# Editing a helical minibinder against a bacterial helix-turn-helix protein

The starting design is a 67-residue minibinder that lays two helices against a bacterial helix-turn-helix protein, of which the sequence here may be a single domain.

Target sequence: MTPLSIATLRKNMNLSQAEFAQLFGAHFMTISKWERGIVAPSAYQEALLQQFERAVEAKQKQAAEEIKRLLVGAGVVAALAWLFTVK

Starting binder: SASEEFLEEARENFRNIQRVYERPLRRLEESDDDGDDDEVEKLKSTIIILSLVLDYMRELIEALERA

All structures and changes in binding described here come from calculation, and none from measurement.

On the binder's first helix, Phe6, Glu9 and Asn13 gather around target Tyr44. Binder Asn16, Ile17 and Val20 cover target Leu23, and binder Arg23 hydrogen-bonds to target Gln22. On the second helix, Thr46 hydrogen-bonds to the backbone of target Met13, Ile49 nestles among target Met13, Val56 and Lys59, and Val53 rests on target Phe52.

Every edit is to the binder. Each mutant is built on the best design so far and compared with it, and its edits carry forward only where stated.

## 1. Positions 2, 20 and 42

Changing alanine 2 to tryptophan, valine 20 to aspartate and lysine 42 to histidine gives a far poorer predicted binder. The model finds no reliable placement for it. Previously, Val20 lay against target Gln22 and Leu23, Lys42 met target Asn14, and Ala2 had no lasting contact. A charge beside a leucine is plausibly costly, but the edits cannot be separated.

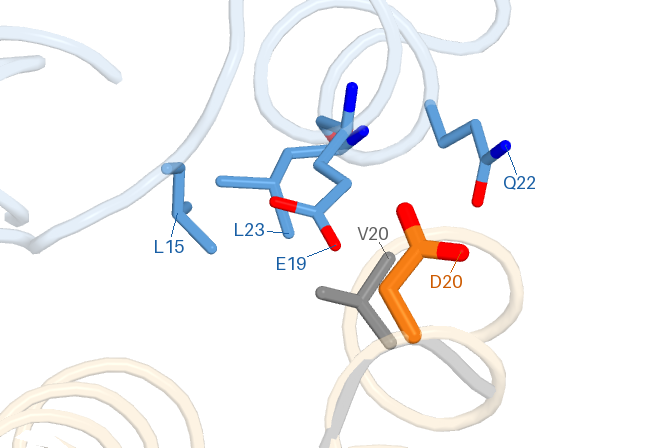
Valine 20 (gray) to aspartate (orange), overlaid on the earlier pose, with target Leu15, Glu19, Gln22 and Leu23 in blue. Each close-up shows one of several predicted models, with close polar atoms joined by dashes; the text counts only contacts that most of the models share.

## 2. Positions 2, 10 and 60

The calculation strongly disfavors alanine 2 to glutamine, alanine 10 to glycine and leucine 60 to methionine together, and yields no trustworthy pose. Of the original residues, only Ala10 even grazed the target, at Tyr44, so lost contacts explain little. Glycine may loosen the first helix, though it is not tested alone.

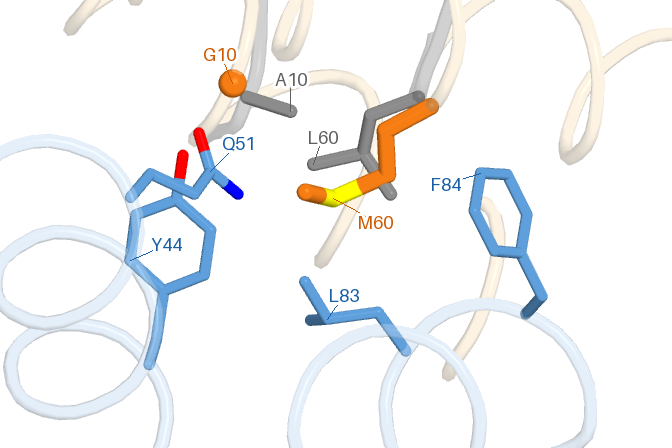
Leucine 60 to methionine and alanine 10 to glycine, overlaid on the earlier pose, with target Tyr44, Gln51, Leu83 and Phe84.

## 3. Positions 6, 23 and 45

With phenylalanine 6 to serine, arginine 23 to lysine and serine 45 to aspartate, predicted binding is about unchanged. Position 6 lets go of target Tyr44, and position 23 loses its hydrogen bond to target Gln22. Meanwhile, Asp45 forms a salt bridge with target Lys59, which may offset those losses.

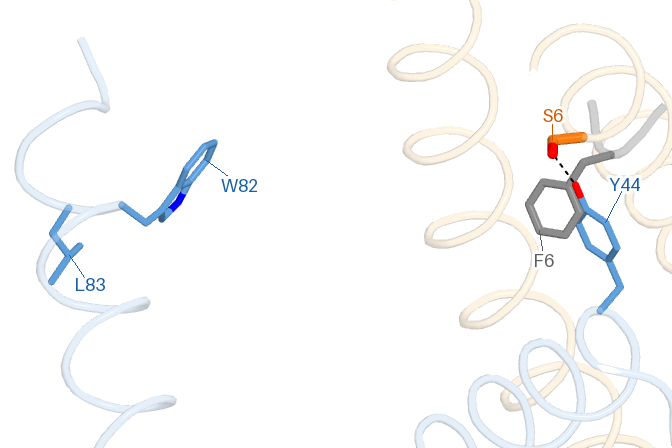
Phenylalanine 6 to serine, with target Tyr44, Trp82 and Leu83.

## 4. Positions 17 and 53

A mutant with isoleucine 17 to leucine and valine 53 to tryptophan is much less likely to bind, by the model, which cannot settle on a pose. Both original residues pressed on target Phe52, and Ile17 also on target Leu23. Tryptophan may be too large for this hydrophobic center, although the new shape at position 17 could contribute.

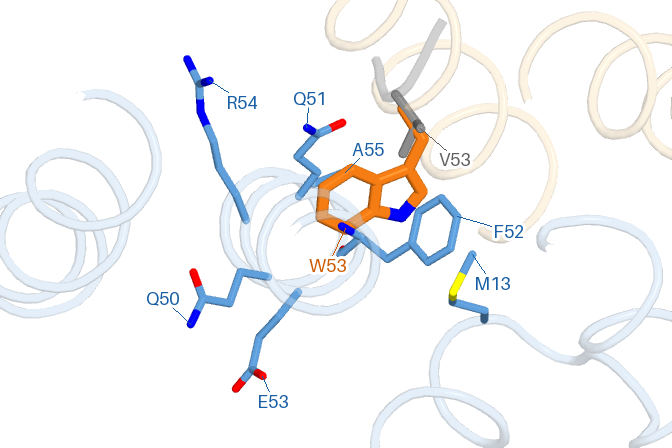
Valine 53 to tryptophan, overlaid on the earlier pose, with target Met13, Gln51, Phe52 and Ala55.

## 5. Positions 6 and 25

Phenylalanine 6 to tyrosine with leucine 25 to valine makes a better predicted binder, and both edits are kept. Tyr6 lies against target Tyr44 as phenylalanine did, while position 25 has no lasting contact either way. Binder Leu50 loses touch with target Leu23. These contacts do not account for the gain.

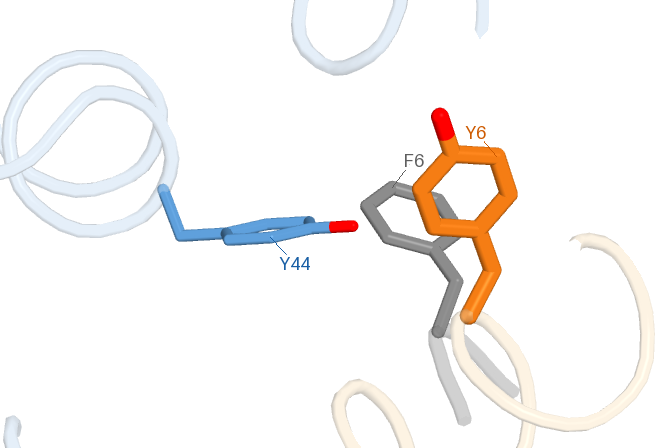
Phenylalanine 6 to tyrosine beside target Tyr44, with the old binder overlaid on the new pose.

## 6. Positions 6 and 23

The calculation is largely indifferent to tyrosine 6 to serine plus arginine 23 to glutamine. Gln23 preserves the hydrogen bond to target Gln22, but Ser6 gives up target Tyr44. Together with mutant 3, this suggests that the ring at position 6 is dispensable.

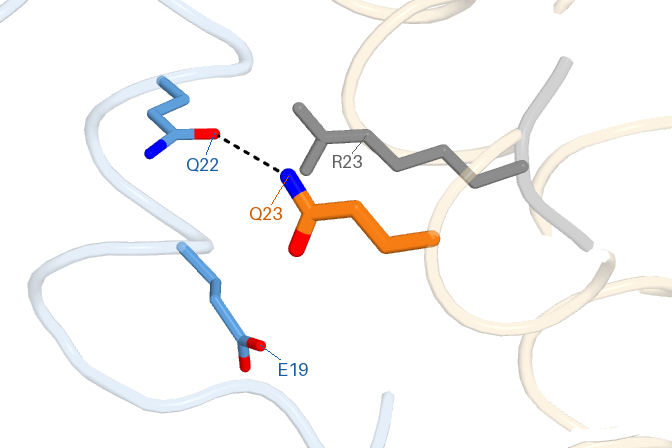
Arginine 23 to glutamine, with target Glu19 and Gln22.

## 7. Position 49

Isoleucine 49 to tyrosine is heavily disfavored by the calculation. Isoleucine fitted among target Met13, Ala55, Val56 and Lys59, whereas the mutant has no dependable pose. A long ring with a polar tip probably suits this mostly nonpolar hollow poorly.

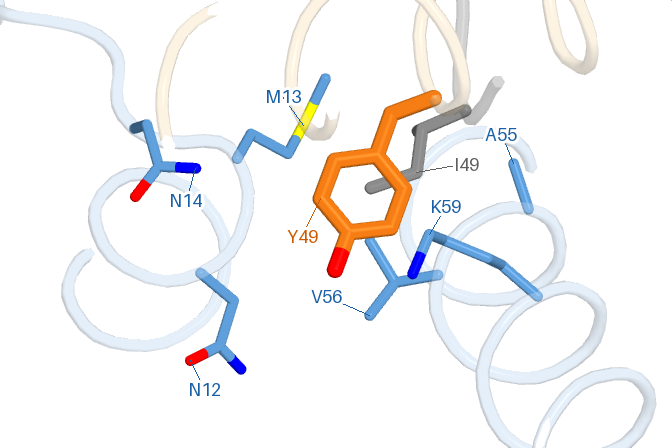
Isoleucine 49 to tyrosine, with target Met13, Ala55, Val56 and Lys59.

## 8. Position 24

Changing proline 24 to phenylalanine makes the design more likely to bind, by the model, and the edit carries forward. Proline had no lasting hold on the target, but the new ring reaches target Leu15 and Glu19. Binder Thr46 also gains target Leu15, and binder Leu50 regains target Leu23. Extra buried surface probably helps, as may removing a proline from a helix.

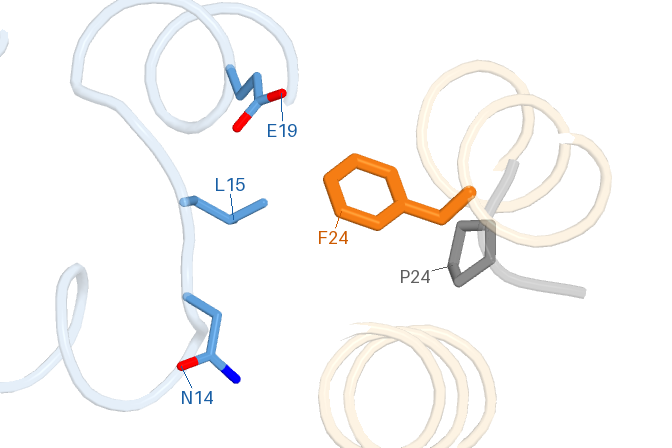
Proline 24 to phenylalanine, with target Asn14, Leu15 and Glu19.

## 9. Positions 59 and 64

Glutamate 59 to glutamine with leucine 64 to tyrosine gives a comparable predicted binder. Neither position engages the target consistently, before or after, which fits the neutral result.

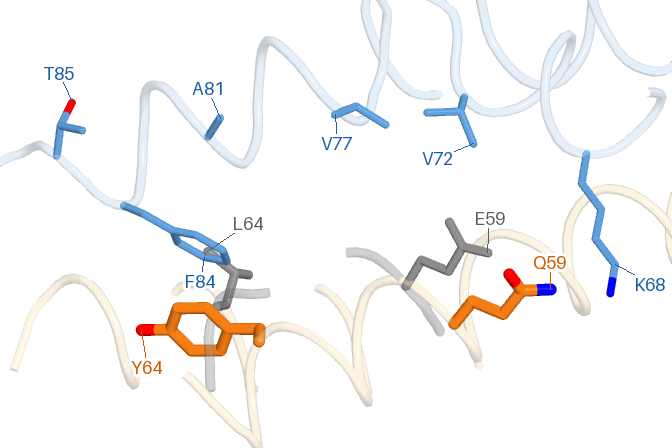
Glutamate 59 to glutamine and leucine 64 to tyrosine, with target Lys68, Val72, Val77 and Phe84.

## 10. Position 20

Valine 20 to threonine yields a poorer predicted binder. Threonine keeps the contact with target Leu23 but drops the one with target Gln22. The two side chains are similar in shape, so the likely cost is a hydroxyl replacing a methyl against nonpolar surface.

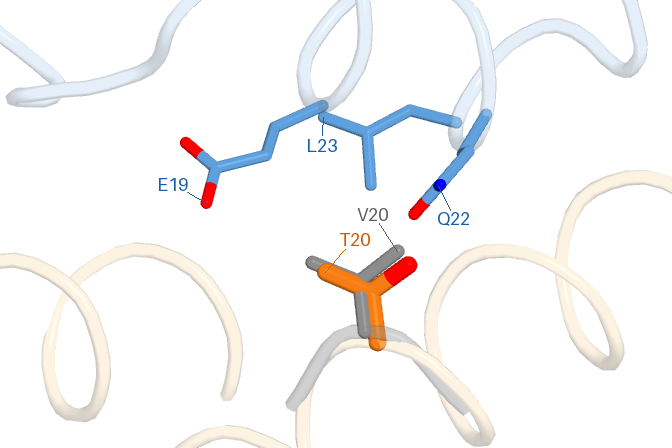
Valine 20 to threonine, with target Glu19, Gln22 and Leu23.

## 11. Position 43

Leucine 43 to isoleucine leaves predicted binding essentially where it was. Neither side chain makes a lasting target contact, and the edit preserves size and hydrophobicity.

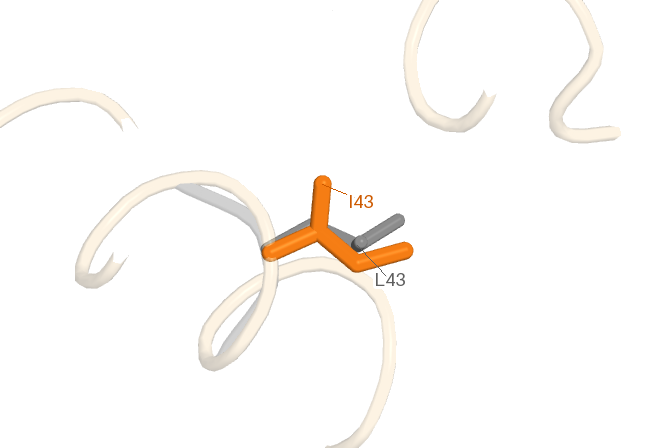
Leucine 43 to isoleucine, with no target residue near enough to draw.

## 12. Positions 9, 31 and 57

The calculation favors glutamate 9 to glutamine, serine 31 to alanine and methionine 57 to leucine, and all three join the best design so far. Gln9 stays on target Tyr44, position 31 remains out of contact, and Leu57 loses methionine's faint brush with target Leu48. The binder shifts, bringing its Ile17 onto target Leu48 and its Leu50 onto target Phe52. Fuller hydrophobic packing may explain the gain, but no single edit can be credited.

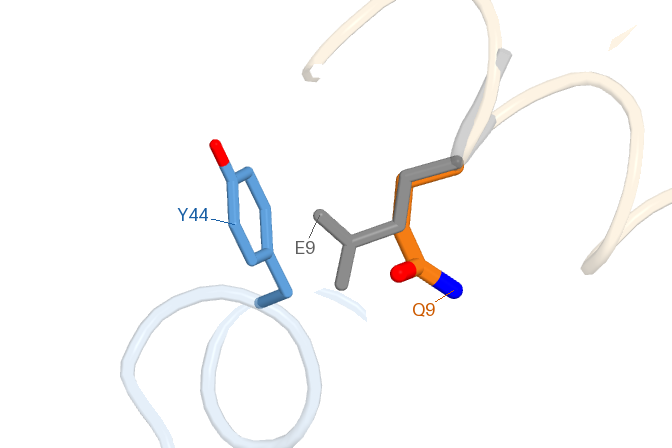
Glutamate 9 to glutamine beside target Tyr44, with the old binder overlaid on the new pose.

## 13. Position 16

After asparagine 16 to leucine, the design is less likely to bind, by the model. Asparagine rested on target Leu23, while leucine only skims target Gln22, Phe24 and Gly25. The pose moves, and binder Asn13 leaves target Leu48 to hydrogen-bond with target Tyr44 and the backbone of target Leu23. Those bonds apparently do not repay the lost packing.

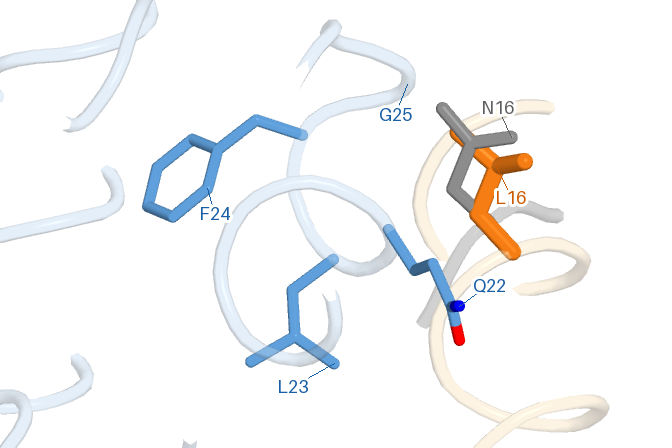
Asparagine 16 to leucine, with target Gln22, Leu23, Phe24 and Gly25.

## 14. Position 24

Returning phenylalanine 24 to proline produces a far poorer predicted binder. The ring's contacts with target Leu15 and Glu19 vanish, as does the packing that binder Ile17 and Leu50 gained in mutant 12. Hydrogen bonds to target Tyr44 and Asn14 return, again seemingly a poor exchange. The result agrees with mutant 8.

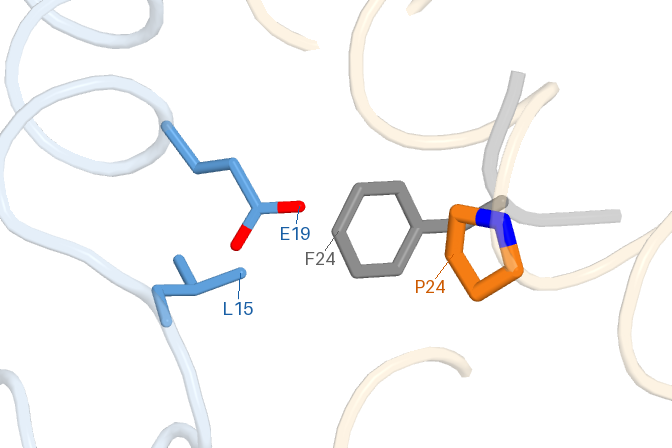
Phenylalanine 24 to proline, with target Leu15 and Glu19.

## 15. Position 44

Lysine 44 to arginine is neither favored nor disfavored by the calculation. The pose shifts, and arginine just grazes target Phe84, where lysine had no regular partner. With the charge unchanged, so light a touch seems to add little.

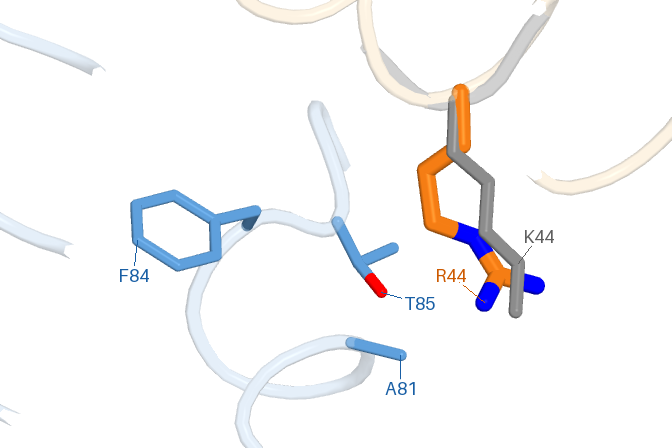
Lysine 44 to arginine near target Ala81, Phe84 and Thr85, with the old binder overlaid on the new pose.

## 16. Position 49

Isoleucine 49 to tyrosine, repeated on the updated design, again gives a much poorer predicted binder. This time a pose emerges, with tyrosine keeping target Met13, Val56 and Lys59 and adding target Ala55. Binder Val53 gains target Gln51, but binder Asn16 loses target Leu23. The ring may strain the wider fit even while touching more of the target.

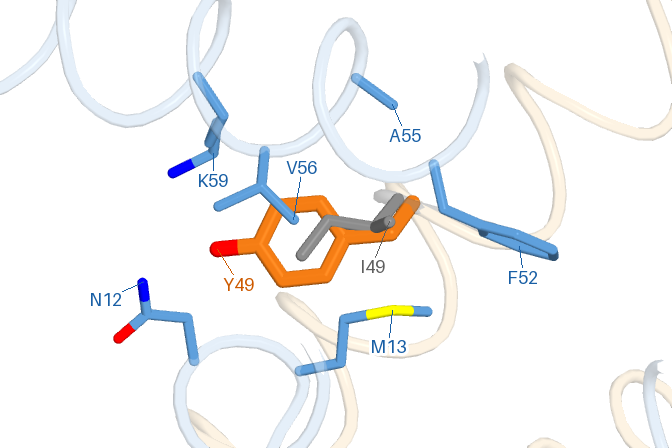
Isoleucine 49 to tyrosine, with target Met13, Phe52, Ala55, Val56 and Lys59.

## The final design and what the predictions favor

Mutant 12 is the best overall, and a far better predicted binder than the start. It carries Tyr6, Gln9, Phe24, Val25, Ala31 and Leu57.

Final binder: SASEEYLEQARENFRNIQRVYERFVRRLEEADDDGDDDEVEKLKSTIIILSLVLDYLRELIEALERA

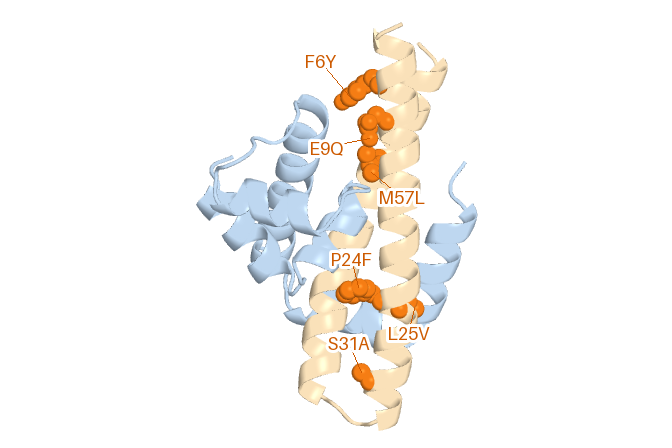
The final complex, with the target pale blue, the binder pale orange and side chains that differ from the start as orange spheres.

The predictions favor a center of compact aliphatic side chains. Binder Ile17, Val20, Leu50 and Val53 cover the patch formed by target Leu23, Leu48 and Phe52, while binder Ile49 fits against target Met13, Val56 and Lys59. Phenylalanine at binder position 24 extends this surface to target Leu15 and Glu19, and is the only gain traced to a single edit.

Polar residues line the rim of the modelled interface. Binder Arg23, Ser45 and Thr46 hydrogen-bond to target Gln22, Lys59 and the Met13 backbone respectively, and binder Arg27 forms a salt bridge with target Glu19. At binder position 16, asparagine is preferred to leucine. Binder positions 6 and 23 appear tolerant, as do the outlying 43, 44, 59 and 64 for the edits tried.

In the binder, the calculations argue against tyrosine at 49, a polar side chain at 20 and proline at 24. Tryptophan at 53 and glycine at 10 are also suspect, though each is seen only alongside other edits. Overall, the model seems to reward snug nonpolar packing from intact helices more than added bulk in the center or extra hydrogen bonds at the edge.